# Fitting a helical minibinder to a DUF2059 domain

Methionine defined this site. Its flexible, greasy side chain recurred across a largely helical surface of the target, a DUF2059 domain-containing protein from Sphingomonadaceae, interspersed with aromatic residues and a few arginines.

Target sequence: MRAAIAAIGLIALPPVAAEAQTPATTGTVLPPVDSARVAAAKPVIDQIWPLGTYARLMHATMDQAVNGMLAGMYDMTPAQLGVDAKANPAVAQQSLRQRAREQDPAFDERMRITMRVMTDGIADLMTQVEPEVRQAMAQAYARRFTVTQLDDLHRFFDTPTGRTYASESMMLMASPEMMKAMQAFVPKMIQAMPAIMAKVQDATKHLPPVKKKGASQ

Starting binder, 63 residues: SSSDSKIFYAKFLKILTKTVSRISGGFLSPKPTYELLKTVFKKILKDDYGDDFDEEEFDKIFS

The predicted pose of the binder on its target:
């Protein structure tokens, strides 16, 4: 149970948190993994990361993000987007979407089509590398888990509960409960940043100065 | 104006960049991905606008 729970937690993380768990590979040849473990891992990867997973995540995530962007455009001014408006009062009072529509009567439709075509195109590119990513996941699991553990995972994910967990696990980190908890973190991080940066300065003040000081100051 | 449209596209490219980085588990770094998308989009706009294309304005909006 503990190993299965830890493996389930790892499986829930790879699409979003793989950045923290991806090995830092710099062209180093890793030792070969046991072929029996790789063979046992492949059915598990088929359950947790079937082909087409990147496209599904891409479309779901982009649909949410694009809808948020479009909804916000009614209230945004050029200053809120970081672009200075000219001193024309009529331009300063219009939303960016209203101004775009004045120059392009098809702006909404053109934007929607452009975003769909670009999202689909990038999802297709990610799908092309998905077999290689899935093979790397199988090898990573084979380094971490024994054949017996991989068989246990496969049996679990082949149950109705296991299938539901595999399909829903990627959404757990985006749940309203998790989002609320993470919202509480942001003010704490902002409040703590001056002290953290002072510790960085103290820890690095013995080092030679950075050339072209604009970026680090 | 066409500048206003570019602001929407710049925001979309940043959203797209962050999404690709996140779902790739950070394998695709946001900054190089954005620079690639910006370069492609710049070429598209140059081809569409010809001599009317304002490269300085584009670089400011898509910074």
């Amino acid at each position: 149970m503990r190993a299965a729970i830890a493996a389930i937690g790892l499986i829930a993380l790879p699409p979003v948190a793989a950045e923290a768990q991806t090995p830092a590979t710099t062209g180093t040849v890793l030792p070969p993994v046991d072929s029996a473990r790789v063979a046992a891992a492949k059915p598990v990867i088929d359950q947790i990361w079937p082909l087409g997973t990147y496209a599904r995540l891409m479309h779901a995530t982009m649909d949410q993000a694009v809808n948020g962007m479009l909804a916000g455009m009614y209230d945004m001014t050029p200053a809120q987007l970081g672009v200075d408006a000219k001193a024309n009062p009529a331009v300063a009072q219009q939303s960016l979407r209203q101004r775009a529509r004045e120059q392009d009567p098809a702006f909404d439709e053109r934007m929607r089509i452009t975003m769909r075509v670009m999202t689909d195109g990038i999802a297709d590119l990610m799908t092309q590398v998905e077999p290689e990513v899935r093979q790397a996941m199988a090898q990573a699991y084979a380094r971490r888990f024994t054949v017996t553990q991989l068989d246990d995972l496969h049996r679990f994910f082949d149950t109705p509960t296991g299938r539901t967990y595999a399909s829903e696990s990627m959404m757990l980190m985006a749940s309203p409960e998790m989002m609320k908890a993470m919202q509480a973190f942001v003010p704490k991080m902002i409040q703590a940043m001056p002290a953290i940066m002072a510790k960085v300065q103290d820890a690095t003040k013995h080092l030679p100065p950075v050339k072209k000081k604009g970026a680090s100051q | 104006s066409s500048s206003d449209s570019k602001i929407f596209y710049a925001k979309f490219l940043k959203i797209l960049t962050k999404t690709v980085s996140r779902i790739s588990g950070g394998f695709l770094s946001p900054k190089p991905t954005y620079e690639l998308l910006k370069t492609v989009f710049k070429k598209i706009l140059k081809d569409d606008y010809g001599d009317d294309f304002d490269e300085e304005e584009f670089d400011k909006i898509f910074s």

All structures and binding outcomes here were computational predictions, made in silico rather than measured. The binder met the target through its first helix. Its Phe8, Phe12, Ile15 and Leu16 lay against the target's methionines, while its Asp4 paired with the target's Arg99. Each mutant was built on the template, meaning the best design up to that point, and compared with it.

## 1. Position 9

Arginine in place of the binder's Tyr9 was disfavored by the calculation. The tyrosine had rested against the target's Met111 and Thr114, whereas the mutant could not be placed on the target with confidence. A charged side chain was probably a poor replacement for a ring on this weakly polar patch.

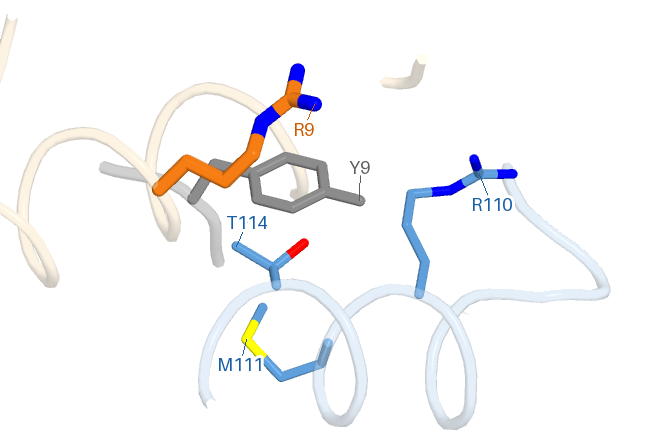
Arginine in place of Tyr9 near the target's Arg110, Met111 and Thr114, with the old side chain gray, the new one orange and target residues blue. Dashes in these pictures mark polar contacts in a single prediction; a bond that most other predictions lack is treated as absent in the text.

## 2. Position 37

With tyrosine in place of Leu37, in the binder's second helix, the mutant underperformed in silico. The leucine had only grazed the target's Ile122, and the tyrosine gave no reliable binding geometry. So light a contact explained little, though the larger ring may have disturbed packing between the binder's helices.

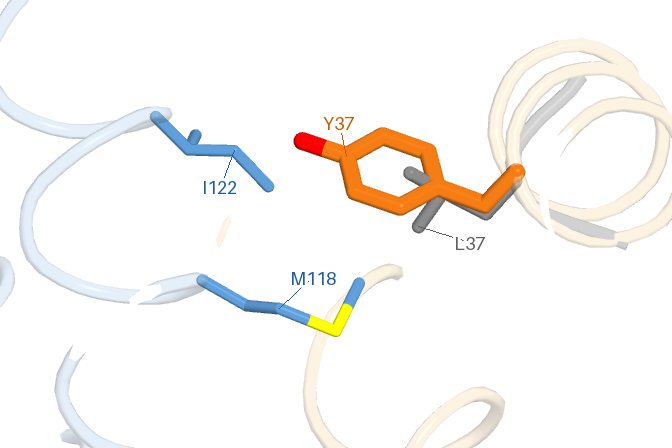
Tyrosine in place of Leu37, laid onto the earlier design's pose, with the target's Met118 and Ile122.

## 3. Position 16

Tryptophan in place of the binder's Leu16 came out behind in the prediction. Leucine had nestled among the target's Met62, Met118 and Ile122, and with tryptophan the model found no convincing complex. Both residues are hydrophobic, so the rigid indole was presumably too bulky for the space.

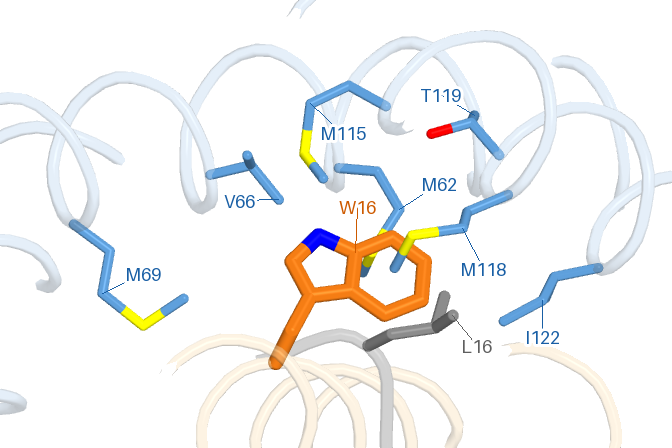
Tryptophan in place of Leu16, with target residues including Met62, Met118 and Ile122.

## 4. Position 41

Leucine in place of Phe41, in the binder's second helix, was far superior by the score. The phenylalanine had made no lasting contact with the target, but leucine packed against its Met118. Elsewhere, the binder's Leu13 lost its hold on that methionine, and its Tyr49 gained a hydrogen bond to the target's Asp104. The smaller side chain may have let the second helix settle into the interface. This mutant became the template.

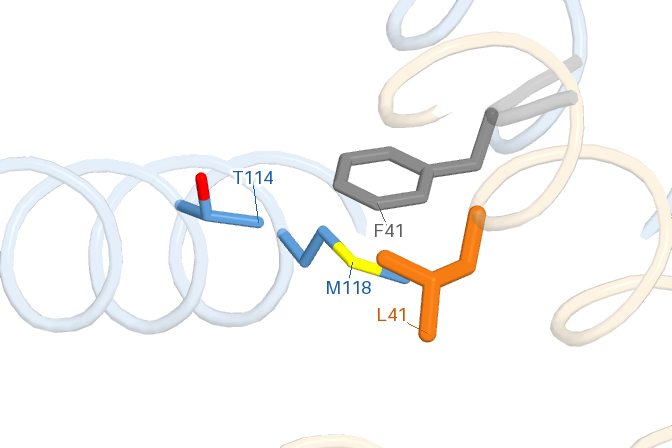
Leucine in place of Phe41, with the target's Thr114 and Met118.

## 5. Position 2

Asparagine in place of the binder's Ser2 left the prediction essentially unchanged. Serine had brushed the target's Gln103, and the asparagine formed a backbone hydrogen bond with it. Such a bond at an exposed helix end competes with water and probably added little. The template kept its serine.

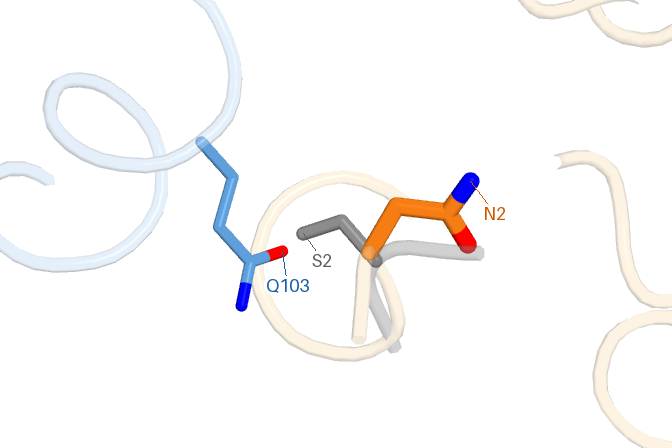
Asparagine in place of Ser2, with the target's Gln103.

## 6. Position 4

Alanine in place of the binder's Asp4 was predicted to stabilize the complex. Aspartate had packed against the target's Leu96 and Arg99, forming a salt bridge with the latter. Alanine gave up the bridge, kept the packing and also reached the target's Ala100. A small nonpolar group apparently suited this spot better than a carboxylate, which is costly to strip of water. Ala4 was carried forward.

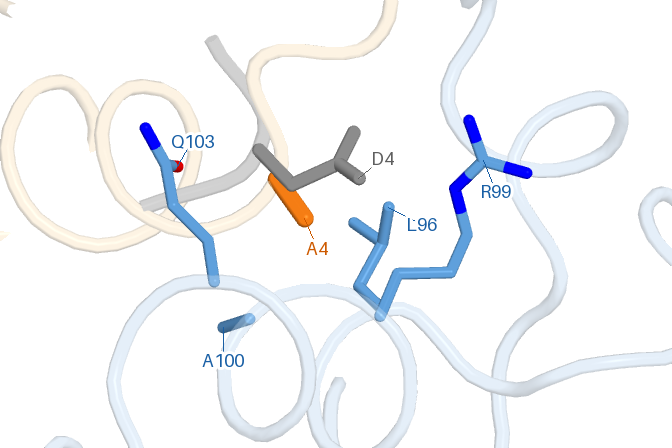
Alanine in place of Asp4, with the target's Leu96, Arg99, Ala100 and Gln103.

## 7. Positions 2, 7 and 37

A binder with tyrosine in place of Ser2, leucine in place of Ile7 and isoleucine in place of Leu37 fell far behind in the prediction. Tyr2 lay against the target's Gln103. Leu7 kept the isoleucine's contact with the target's Val83 but lost Leu96, while Ile37 met the target's Ile122 as leucine had. These modest shifts did not account for so large a drop, and no single substitution could be blamed.

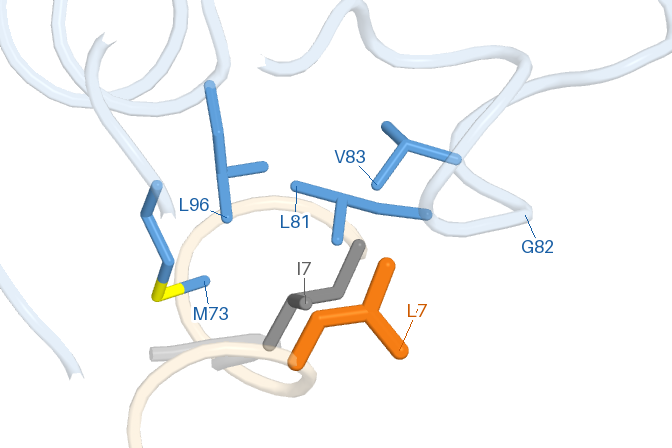
Leucine in place of Ile7, with target residues including Met73, Val83 and Leu96.

## 8. Position 13

Glutamate in place of the binder's Leu13 was strongly disfavored by the calculation. In the template this leucine only skimmed the target's Met118, yet the mutant had no dependable docked structure. A charge beside the hydrophobic interface may have been hard to bury, or the leucine may have been supporting the binder's own fold.

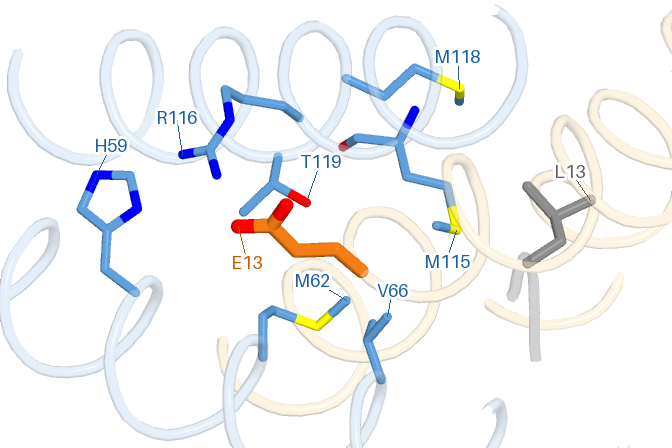
Glutamate in place of Leu13, laid onto the earlier design's pose, with target residues including Met62, Met115 and Met118.

## 9. Position 41

Isoleucine in place of the binder's Leu41 underperformed by a wide margin in silico. It still packed against the target's Met118, but the binder's Asp48 lost the target's Arg110, and its Tyr49 came away from the target's Asp104. New contacts, from the binder's Phe8 and Leu16 to the target's Leu70 and Ile122 respectively, did not compensate. Isoleucine branches closer to the backbone than leucine, which may have shifted the second helix.

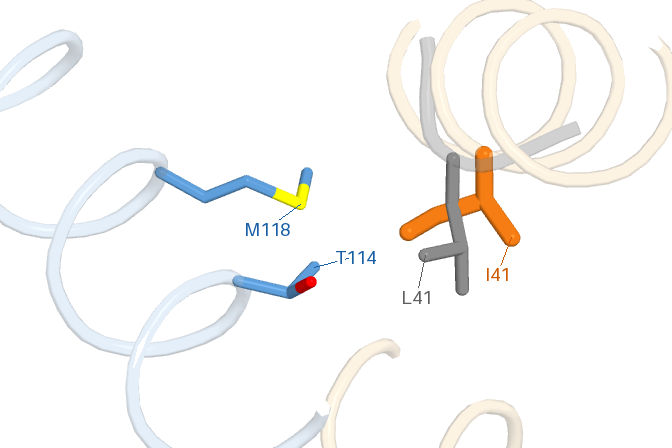
Isoleucine in place of Leu41, with the target's Thr114 and Met118.

## 10. Positions 8, 37 and 48

Valine in place of Phe8, alanine in place of Leu37 and arginine in place of Asp48 together made the binder far inferior by the score. Phe8 had filled a pocket formed by the target's Met73, Tyr74, Leu96, Arg97, Phe107 and Met111, of which valine reached only Leu96 and Phe107. Ala37 no longer packed on the target's Ile122. Arg48 hydrogen-bonded to the target's Thr114 but brought a positive charge close to its Arg110, and the binder's Tyr49 lost its bond to the target's Asp104. Lost packing and repulsion were both plausible causes, and could not be separated.

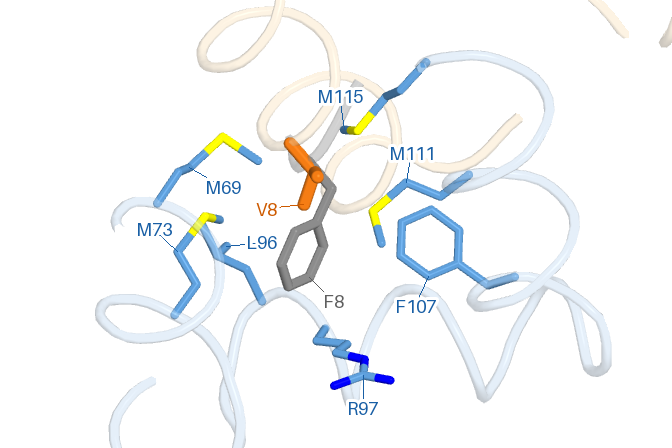
Valine in place of Phe8, with target residues including Met73, Leu96, Phe107 and Met111.

## 11. Positions 8, 12 and 22

The combination of leucine in place of Phe8, isoleucine in place of Phe12 and serine in place of Arg22 was predicted to destabilize the complex. The binder's Leu8 picked up the target's Met69 but missed Met73, Tyr74 and Met111. Its Ile12 traded the target's Met62 and Met118 for Ala65 and Met69, and Ser22 lost the arginine's faint contacts. The aliphatic side chains may have filled the site less well than the rings, although neither was tested alone.

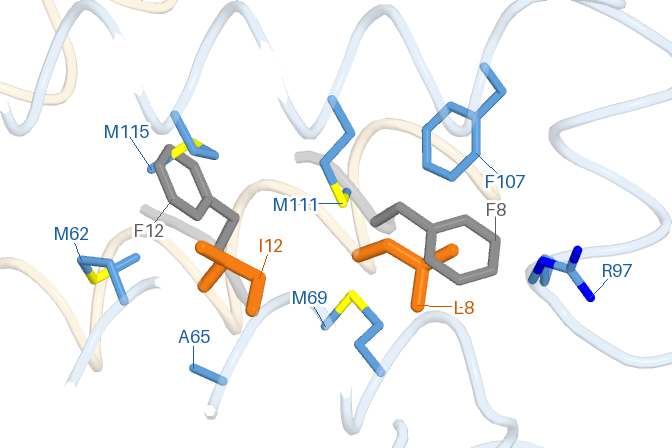
Leucine in place of Phe8 and isoleucine in place of Phe12, with target residues including Met62, Met69, Phe107 and Met115.

## 12. Positions 8, 24 and 48

With tyrosine in place of Phe8, alanine in place of Ser24 and glutamine in place of Asp48, the binder was heavily disfavored by the calculation. No trustworthy arrangement emerged, so only the old contacts offered clues. Tyrosine would have put a hydroxyl into the largely nonpolar Phe8 pocket, and glutamine removed the negative charge beside the target's Arg110. Ser24 had scarcely reached the target's Met126. Responsibility remained unresolved.

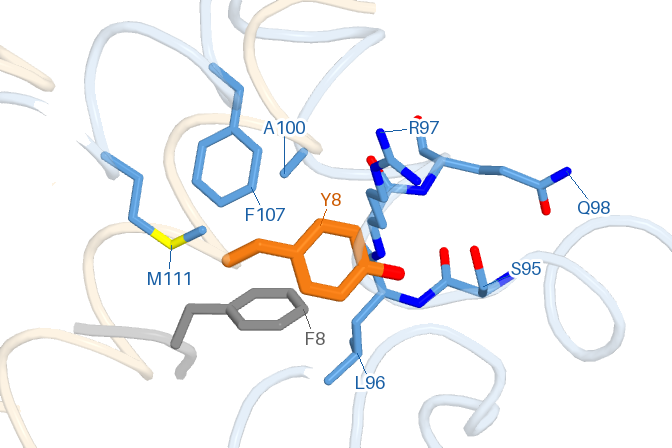
Tyrosine in place of Phe8, laid onto the earlier design's pose, with target residues including Leu96, Arg97, Phe107 and Met111.

## 13. Position 22

Phenylalanine in place of the binder's Arg22 performed about as well as the template in silico. Arginine had lightly touched the target's Ala4, Thr61 and Met179, while the ring packed against its Met173 and Ala174. Added hydrophobic contact at this edge seemed to count for little, and the substitution was not adopted on its own.

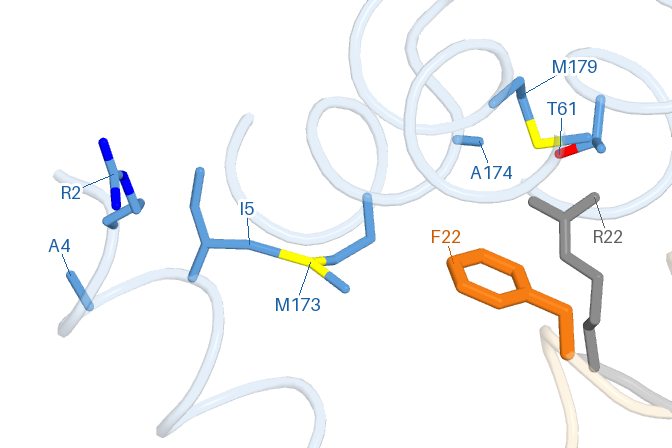
Phenylalanine in place of Arg22, with target residues including Thr61, Met173, Ala174 and Met179.

## 14. Position 41

Lysine in place of the binder's Leu41 was predicted to destabilize the complex severely. It held no steady contact where leucine had met the target's Met118. The binder's Leu37 and Asp48 also lost their packing, on the target's Ile122 and Arg110 respectively, and the hydrogen bond from its Tyr49 disappeared. Together with phenylalanine and isoleucine, this suggested that seating the second helix required both a nonpolar side chain and leucine's particular shape.

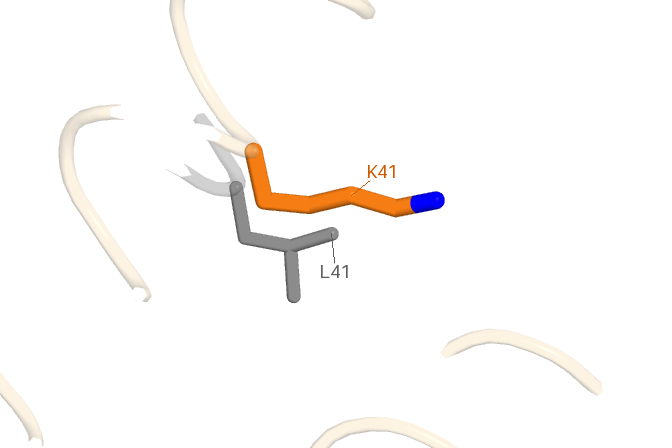
Lysine in place of Leu41, with the old binder laid onto the new pose and no target residue close enough to be drawn.

## 15. Positions 22, 23 and 62

A binder carrying phenylalanine in place of Arg22, valine in place of Ile23 and leucine in place of Phe62 came out ahead in the prediction. Phe22 packed against the target's Met173, and Val23 kept the isoleucine's contacts with the target's Tyr54, Leu57, Met58 and Met126. Position 62, in the binder's third helix, had no steady target contact before or after. The binder's Tyr9 gained the target's Phe107 and a hydrogen bond to the Met111 backbone, hinting at a subtle reseating. Since Phe22 alone had been neutral, the gain probably involved one or both of the other substitutions. All three entered the template.

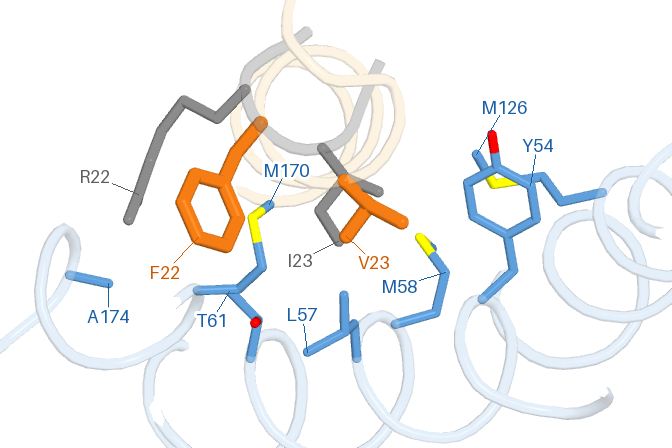
Valine in place of Ile23 and phenylalanine in place of Arg22, with target residues including Tyr54, Leu57, Met58 and Met126.

## 16. Position 37

Asparagine in place of the binder's Leu37 proved markedly inferior by the score. Leucine had made only glancing contact with the target's Met118 and Ile122, but the mutant could not be docked with any certainty. Like the tyrosine result, this suggested that leucine's size and nonpolar character helped hold the binder's helices together beside the interface.

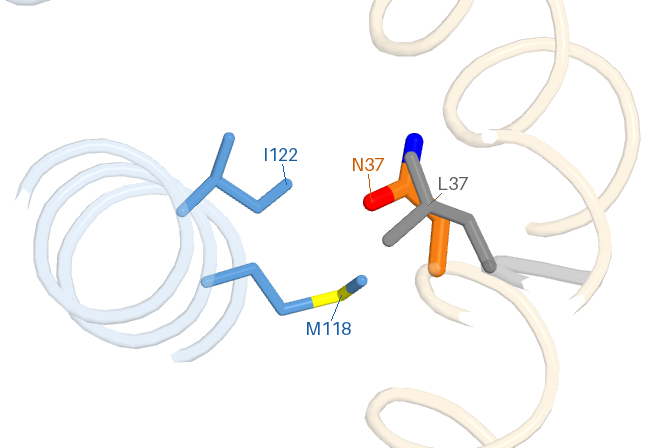
Asparagine in place of Leu37, with the target's Met118 and Ile122.

## The resulting design

Mutant 15 was the best overall. It differed from the start by Ala4, Phe22, Val23, Leu41 and Leu62, and far outperformed it in silico, with a confidently modelled interface.

Final binder: SSSASKIFYAKFLKILTKTVSFVSGGFLSPKPTYELLKTVLKKILKDDYGDDFDEEEFDKILS

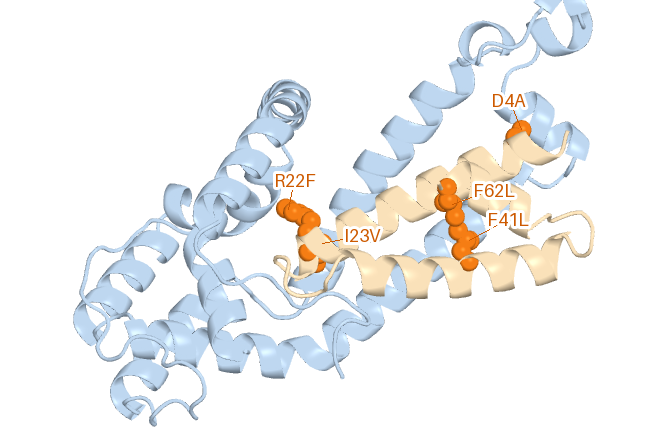
The whole final complex, with the target pale blue, the binder pale orange and side chains that differ from the start as orange spheres.

## What the predictions favored

The predictions favored a hydrophobic first helix fitted closely to the target's methionines. The binder's Phe8 sat among the target's Met73, Tyr74, Leu96, Phe107 and Met111, and its Phe12 against Met62, Met115 and Met118. Every mutant that replaced either ring fell behind, though always with other substitutions present. Tyrosine was preferred to arginine at binder position 9, leucine to tryptophan at 16, and alanine to a salt-bridging aspartate at 4. Valine at 23 covered the patch around the target's Met58, while positions 2 and 22 tolerated change without clear benefit.

On the second helix, the calculations called for leucine at 41, against the target's Met118. The best design also kept Asp48 beside the target's Arg110 and Tyr49 bonded to its Asp104. The binder's leucines 13 and 37 were worth retaining despite their light contacts. The changes to avoid were charges at binder positions 9, 13 and 41, bulky rings at 16, 37 and 41, a polar amide at 37, and even isoleucine at 41.